# Reading a minibinder's interface with a PadR-family protein

The target was a PadR N-terminal domain-containing transcription regulator from the Terrabacteria group, possibly just one domain of it: MSSTRLLILGVLLKRQPIHGYDVRKELEIWHTGKWANIAYGSIYFALNKMASEGLAETISPEQIIENKKGPARIAYQVTEKGRQEFERLLDKAIWEYKPEFDSFHIALMFMNRISKDHLLGAFRHRINLLRADIESFKATADFNLFPVNSPHYLSENLRLFSARLEAELQWIEGMVGKLEQGLLF

The starting design was a 65-residue minibinder with three helices: GEEEELAALEQAKQTSVGMMRAALFFLPDDPRSPEGRRLQRIVDELARAAPRERLRTLARLAREQ

Structure prediction before any mutation:
Amino acid sequence: MSSTRLLILGVLLKRQPIHGYDVRKELEIWHTGKWANIAYGSIYFALNKMASEGLAETISPEQIIENKKGPARIAYQVTEKGRQEFERLLDKAIWEYKPEFDSFHIALMFMNRISKDHLLGAFRHRINLLRADIESFKATADFNLFPVNSPHYLSENLRLFSARLEAELQWIEGMVGKLEQGLLF
Amino acid sequence: GEEEELAALEQAKQTSVGMMRAALFFLPDDPRSPEGRRLQRIVDELARAAPRERLRTLARLAREQ
């Protein structure tokens, strides 16, 4: 929820005035559902709520003369209160430490209810997905999109993502070994 | 088998390129500048390349810089 608001405010600050449809399309093109846990169905609700809270304001179709041949669409821009909220949420995001656990962690509590062969199948499947992600994020992060003498921070987010997955890969490969040796059950 | 591996690699490409698109979007530079257009073309080529061909695509793009 706060991650969705932070990201939407960032998009507004960069591209305002912008229609809500285009905000959603940018987040979809970036595949933020996969790396930022964005629920695309919540974006319009979030925009409307931010407008009702005075963080954003709507621009009527009559004020957008270049769009009078297209369908009327609501455009948004950020208010001064919205700028302050962006800064607050960004600061909160940098300082906050909240390890997140998903249903996989919960499933590990119940490993004794799952057959060895089923666990091995599931873990090997997960290993293949982890390896694909690690390979892709490393390749994308290692490709320098900028001149050699212009270092940029942009690849570091991708490097962090792959580093976290490498730790999980090491752990789950060990689990497959333990299961194959009968050490867990 | 190989179809599942290719699907996983394609999804991983979409996700990592999507993150890079977001990063480029938030750069302060004008995306319509020559540098902004160059970066967008590179990312578009990476998105279109088949997953197993990405290394050749990256090597070619690196030489053109």
């Amino acid at each position: 929820m706060s991650s969705t608001r932070l990201l939407i405010l960032g998009v507004l600050l960069k591209r305002q005035p912008i229609h809500g449809y285009d905000v959603r399309k940018e987040l979809e093109i970036w595949h933020t559902g996969k790396w930022a846990n964005i629920a695309y169905g919540s974006i319009y609700f979030a925009l409307n709520k931010m407008a009702s809270e005075g963080l954003a304001e709507t621009i009527s179709p009559e004020q957008i003369i270049e769009n009078k041949k297209g369908p009327a669409r609501i455009a948004y821009q950020v208010t001064e209160k919205g700028r302050q909220e962006f800064e607050r949420l960004l600061d909160k995001a940098i300082w906050e430490y909240k390890p997140e656990f998903d249903s996989f962690h919960i499933a590990l509590m119940f490993m004794n209810r799952i057959s060895k062969d089923h666990l091995l199948g599931a873990f090997r499947h997960r290993i293949n997905l982890l390896r694909a992600d690690i390979e892709s994020f490393k390749a994308t992060a290692d490709f320098n999109l900028f001149p050699v003498n212009s270092p940029h921070y942009l690849s570091e987010n991708l490097r962090l993502f792959s580093a976290r997955l490498e730790a999980e890969l090491q752990w789950i490969e060990g689990m497959v070994g333990k299961l194959e040796q009968g050490l867990l059950f | 088998g190989e179809e599942e591996e290719l699907a996983a690699l394609e999804q991983a490409k979409q996700t990592s390129v999507g993150m890079m698109r977001a990063a480029l979007f938030f750069l302060p530079d004008d995306p319509r500048s020559p540098e902004g257009r160059r970066l967008q073309r590179i990312v578009d080529e990476l998105a279109r390349a088949a997953p197993r061909e990405r290394l050749r695509t990256l090597a070619r793009l690196a030489r053109e810089q």

The site was largely helical. On one side lay the target's Leu7, Val11, Lys14, Trp30 and Trp35, and on the other its helix bearing Ala132 to Phe143, a loop holding Leu145 and Phe146, and Leu154. The binder's first helix ran across both sides, while its other helices met the second. Every structure and every effect on binding described here was computed, and none was measured.

## Trial 1: Phe26Arg/Ile42Phe

The binder's Phe26 sat among the target's Leu7, Gly10, Val11, Lys14 and Trp30, while Ile42, in helix 2, rested against the target's Phe143 and Leu145. Changing both was predicted to be strongly deleterious, and the starting design remained the current lead. The variant could not be placed reliably. A charge in a greasy pocket was a plausible cause, but so was extra bulk at position 42.

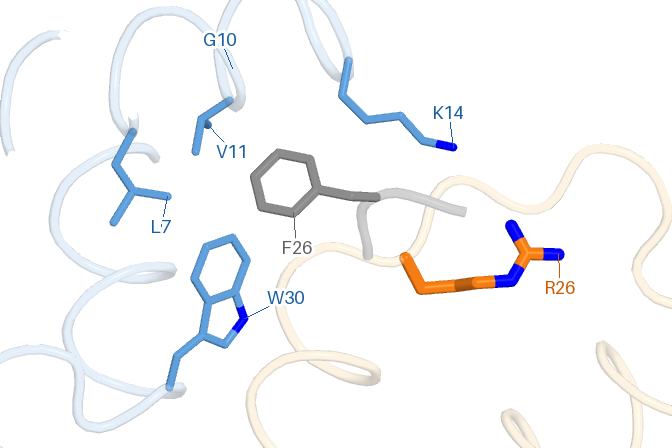
Phe26Arg overlaid on the earlier pose near target Leu7, Val11, Lys14 and Trp30, with the old side chain gray, the new one orange and target residues blue. Here and below, any dashes link polar atoms that lie close in one sampled model; the text follows the consensus of the predictions, so the two can differ.

## Trial 2: Arg38Phe

From helix 2, the binder's Arg38 hydrogen-bonded to the backbone of the target's Leu145. Phenylalanine here was predicted to boost binding, and this variant became the current lead. Phe38 itself made no lasting contact. Elsewhere, several contacts with Leu145 vanished, while the binder's Met20 and Leu24 reached the target's Leu154, so the benefit may have come from resettled packing.

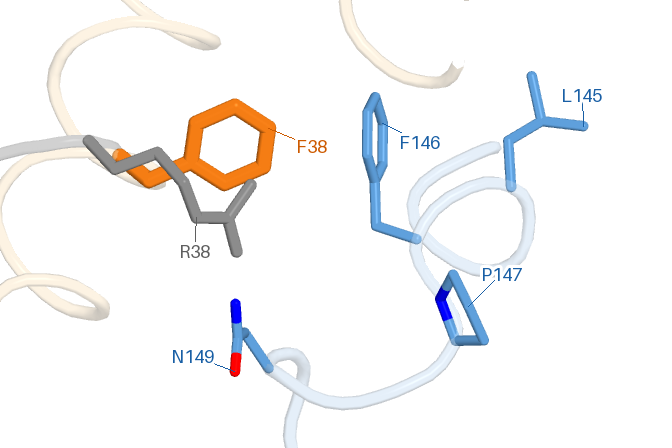
Arg38Phe beside target Leu145, Phe146, Pro147 and Asn149.

## Trial 3: Met19Ser/Ile42Trp

The binder's Met19 reached from helix 1 to the target's Trp35, Phe137, Asn157, Leu158 and Phe161, and Ile42 now touched its Phe146. The double mutant was predicted to bind far more weakly and was dropped. No dependable pose emerged. Serine probably left a hydrophobic pocket empty, although an oversized ring at position 42 was again a suspect.

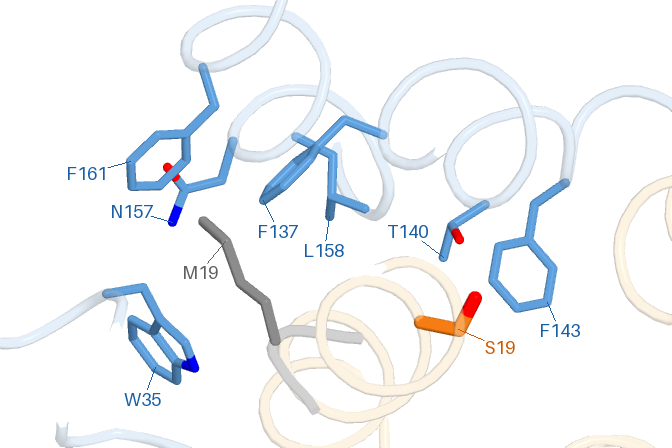
Met19Ser overlaid on the earlier pose among target Trp35, Phe137, Leu158 and Phe161.

## Trial 4: Ala22Tyr

In helix 1, the binder's Ala22 lay against the target's Trp30 and Trp35. This single mutation was predicted to diminish binding sharply, so the alanine stayed. The complex had no well-defined arrangement, most likely because a gap that suited a methyl group could not hold a tyrosine ring.

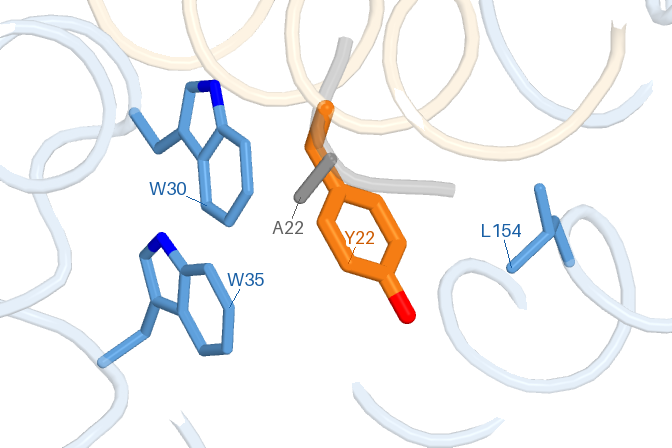
Ala22Tyr with target Trp30, Trp35 and Leu154.

## Trial 5: Ala12His

Earlier in that helix, the binder's Ala12 nestled against the target's Ala132 and Asp133, with a backbone hydrogen bond to Ser136. Histidine was predicted to be deleterious and was not kept. It hydrogen-bonded to Asp133 but lost Ala132 and Ser136, and packing thinned further along the binder's helix. The larger side chain probably held the two helices apart.

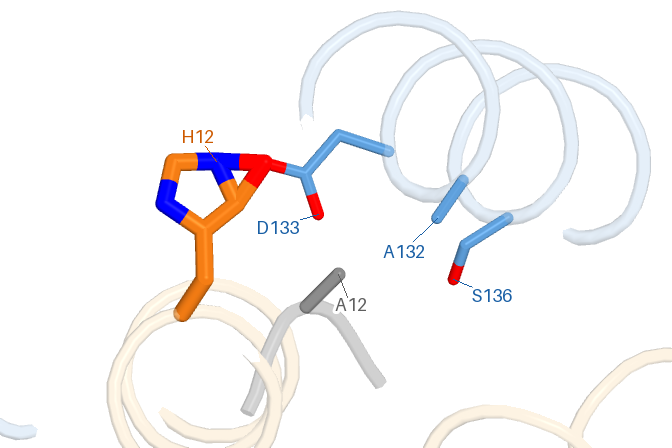
Ala12His facing target Ala132, Asp133 and Ser136.

## Trial 6: Leu27Met

At the end of helix 1, the binder's Leu27 touched the target's Pro151 and Leu154, and its backbone hydrogen-bonded to Lys14. The swap was predicted to be neutral, leaving the current lead unchanged. Methionine preserved all these contacts, as might be expected of a similarly sized hydrophobic residue.

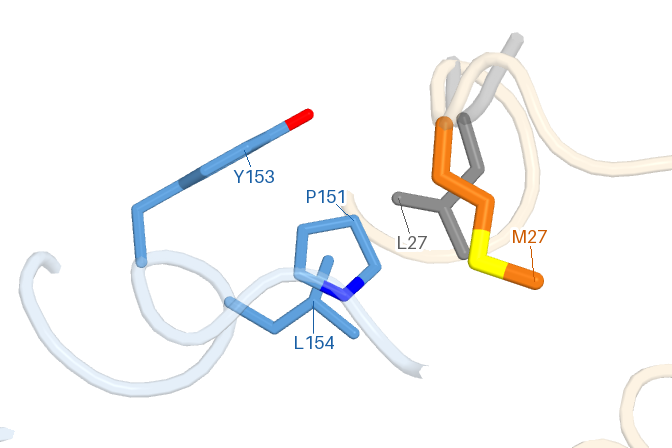
Leu27Met near target Pro151, Tyr153 and Leu154.

## Trial 7: Arg54Phe

From helix 3, the binder's Arg54 hydrogen-bonded to the target's Ser136 and Thr140. The phenylalanine variant was predicted to bind more tightly and took over as the current lead. Phe54 only grazed those residues, but the binder's Glu4, Ala8 and Met20 gained contacts with the target's Asn128, Leu129 and Leu145, respectively, while some other helix 1 contacts lapsed. Removing the arginine may have let the binder reseat, though the contacts gave no clear explanation.

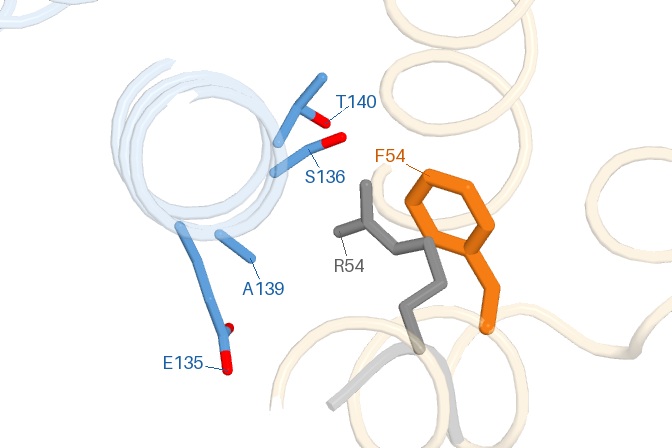
Arg54Phe with target Glu135, Ser136, Ala139 and Thr140.

## Trial 8: Pro28Ile

In the loop after helix 1, the binder's Pro28 just brushed the target's Lys14. Isoleucine was predicted to be neutral, and the current lead stood. Lys14 exchanged its hydrogen bond to the binder's Leu27 backbone for bonds to the backbones of Phe26 and Ile28, and formed a salt bridge with Asp29. The loop apparently could hold this lysine in different ways at similar cost.

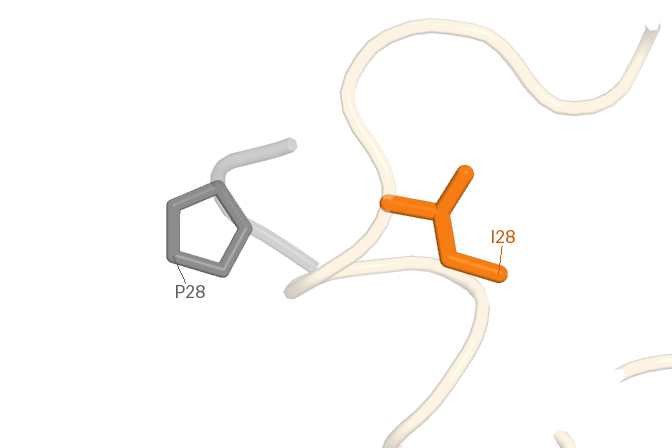
Pro28Ile, with the old binder overlaid on the new pose and no target residue near enough to draw.

## Trial 9: Leu27Asn/Pro28Ile

The binder's Leu27 now leaned on the target's Phe146 and still hydrogen-bonded through its backbone to Lys14, which Pro28 scarcely reached. Together, the mutations were predicted to be beneficial, and both entered the current lead. Asn27 and Ile28 each touched Phe146, while Lys14 engaged the binder's Phe26 backbone and Asp29. Because Pro28Ile alone had been neutral, the asparagine seemed to matter, by itself or in partnership. Asparagine often suits helix ends and may have helped shape this turn.

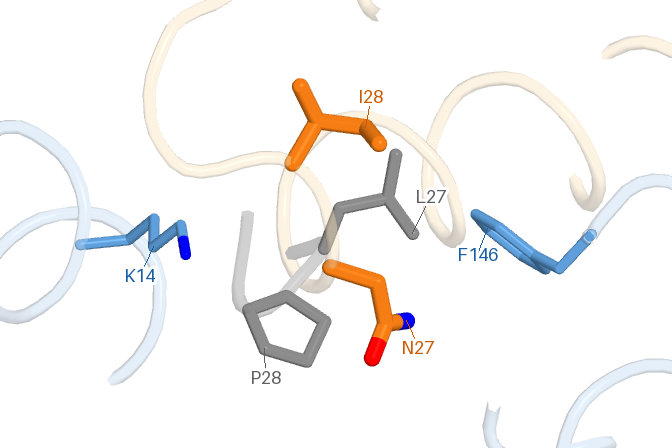
Leu27Asn/Pro28Ile with target Lys14 and Phe146.

## Trial 10: Gln14Ser

The binder's Gln14, in helix 1, rested on the target's His31. Shortening it was predicted to leave binding about the same, and the mutation was not adopted. Serine still touched His31, suggesting that this contact did not need a long side chain.

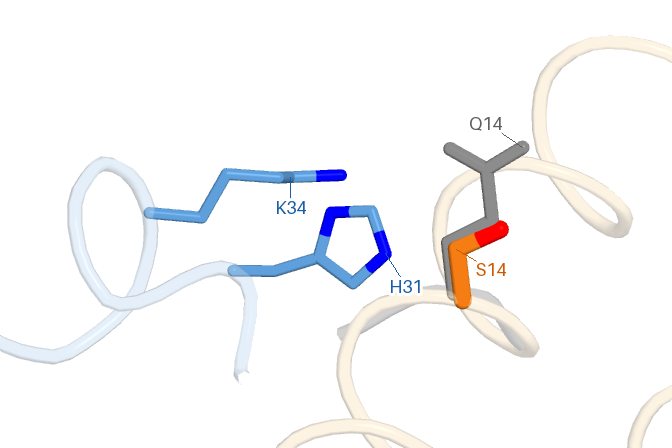
Gln14Ser next to target His31 and Lys34.

## Trial 11: Pro31Tyr/Leu55Met

The binder's loop residue Pro31 lay against the target's Arg15, and Leu55, in helix 3, against its Glu135. This pair was predicted to diminish binding and was set aside. Both contacts survived, and Met55 added Ser136, but the binder's Phe26 and Gln65 lost hydrogen bonds to the target's Lys14 and Phe143. Losing proline may have loosened the loop, though neither mutation was tested alone.

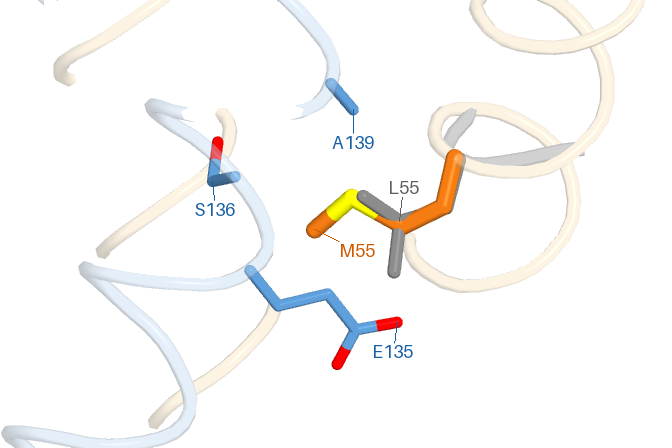
Leu55Met alongside target Glu135, Ser136 and Ala139.

## Trial 12: Val43Pro

Within helix 2, the binder's Val43 made hydrophobic contact with the target's Leu145. The proline variant was predicted to bind more weakly, so valine was retained. Pro43 had no persistent partner on the target, and contacts shifted as far away as the start of helix 1. Proline cannot donate a backbone hydrogen bond and probably distorted helix 2.

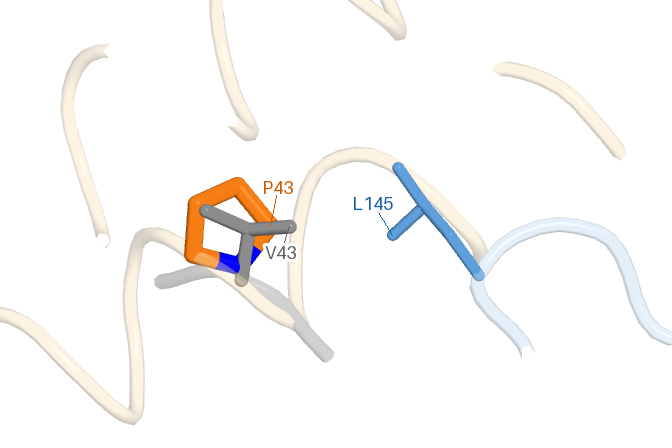
Val43Pro near target Leu145.

## Trial 13: Leu24Tyr

The binder's Leu24, late in helix 1, lay against the target's Leu145 and Phe146. Tyrosine was predicted to be neutral and did not displace the current lead. It lost Leu145 and only skimmed Phe146, which suggested that this position had room to spare and contributed modestly.

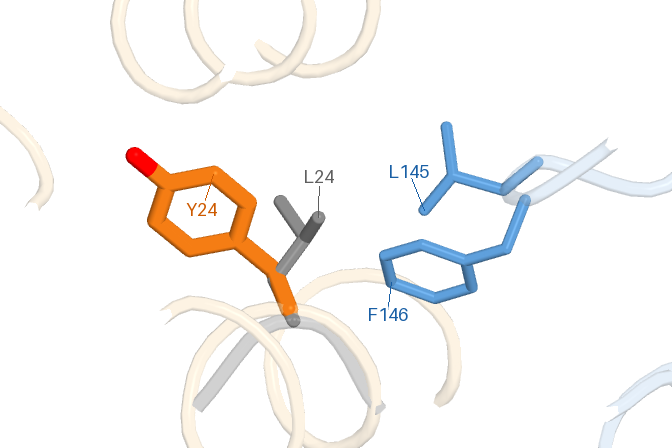
Leu24Tyr with target Leu145 and Phe146.

## Trial 14: Ser16Asp

Midway along helix 1, the binder's Ser16 hydrogen-bonded to the target's Ser136 and touched Thr140. Aspartate was predicted to be deleterious and was discarded. It hydrogen-bonded to both residues and reached Phe137, but the binder's Ala12 lost its backbone bond to Ser136. Burying a charge beside an aromatic ring likely cost more than the new contacts returned.

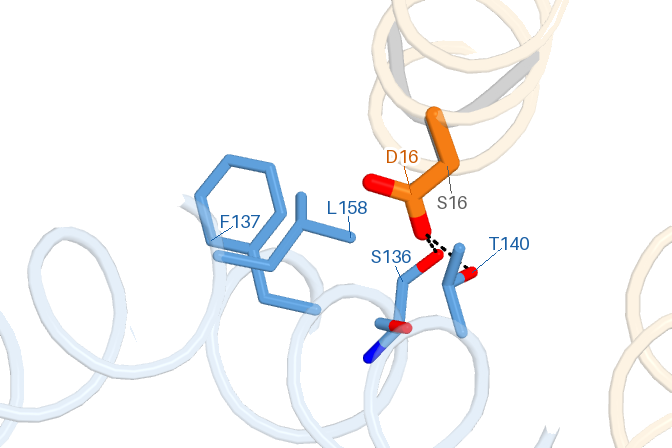
Ser16Asp among target Ser136, Phe137, Thr140 and Leu158.

## Trial 15: Leu58Gln

In helix 3, the binder's Leu58 covered the target's Ala139, Thr140 and Phe143. Glutamine was predicted to diminish binding greatly, and the current lead held. Gln58 kept Ala139 and hydrogen-bonded to Thr140 but lost Phe143, while the binder's Ala62 and Gln65 lost contacts with the target's Asp142 and Phe143. A polar amide was apparently a poor substitute on this hydrophobic patch.

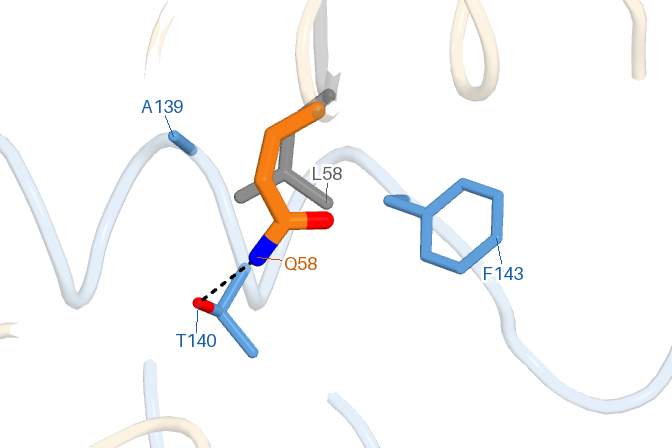
Leu58Gln facing target Ala139, Thr140 and Phe143.

## What the predictions favor

The best design came from trial 9 and carried Leu27Asn/Pro28Ile/Arg38Phe/Arg54Phe. It was predicted to bind far more tightly than the starting design, with a confidently modelled interface.

Its sequence was: GEEEELAALEQAKQTSVGMMRAALFFNIDDPRSPEGRFLQRIVDELARAAPREFLRTLARLAREQ

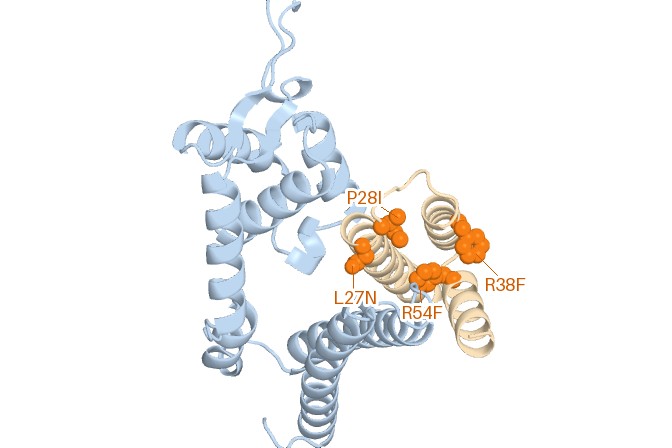
The final complex, with the target pale blue, the binder pale orange and side chains that differ from the start shown as orange spheres.

The predictions favored a hydrophobic face on the binder's first helix. Met19 reached toward the target's Trp35, Leu158 and Phe161, while Phe25 and Phe26 lay around its Val11, Lys14 and Trp30. The case for keeping Met19 and Phe26 remained indirect, since each was changed only together with Ile42. Close approaches called for small, uncharged residues, namely the binder's Ala12, Ser16 and Ala22, whereas positions 14 and 24 tolerated the substitutions tried.

In the other helices, the predictions favored a hydrophobic Leu58 on the target's Phe143, a helix-compatible Val43 on its Leu145, and phenylalanine over arginine at binder positions 38 and 54, although neither ring made much direct contact. After helix 1, they favored Asn27 with Ile28 against the target's Phe146, with the binder's Asp29 paired to Lys14.

The changes to avoid were bulk in tight gaps, proline within a helix, and buried charged or polar groups. In these models, a new hydrogen bond did not make up for a poorer fit.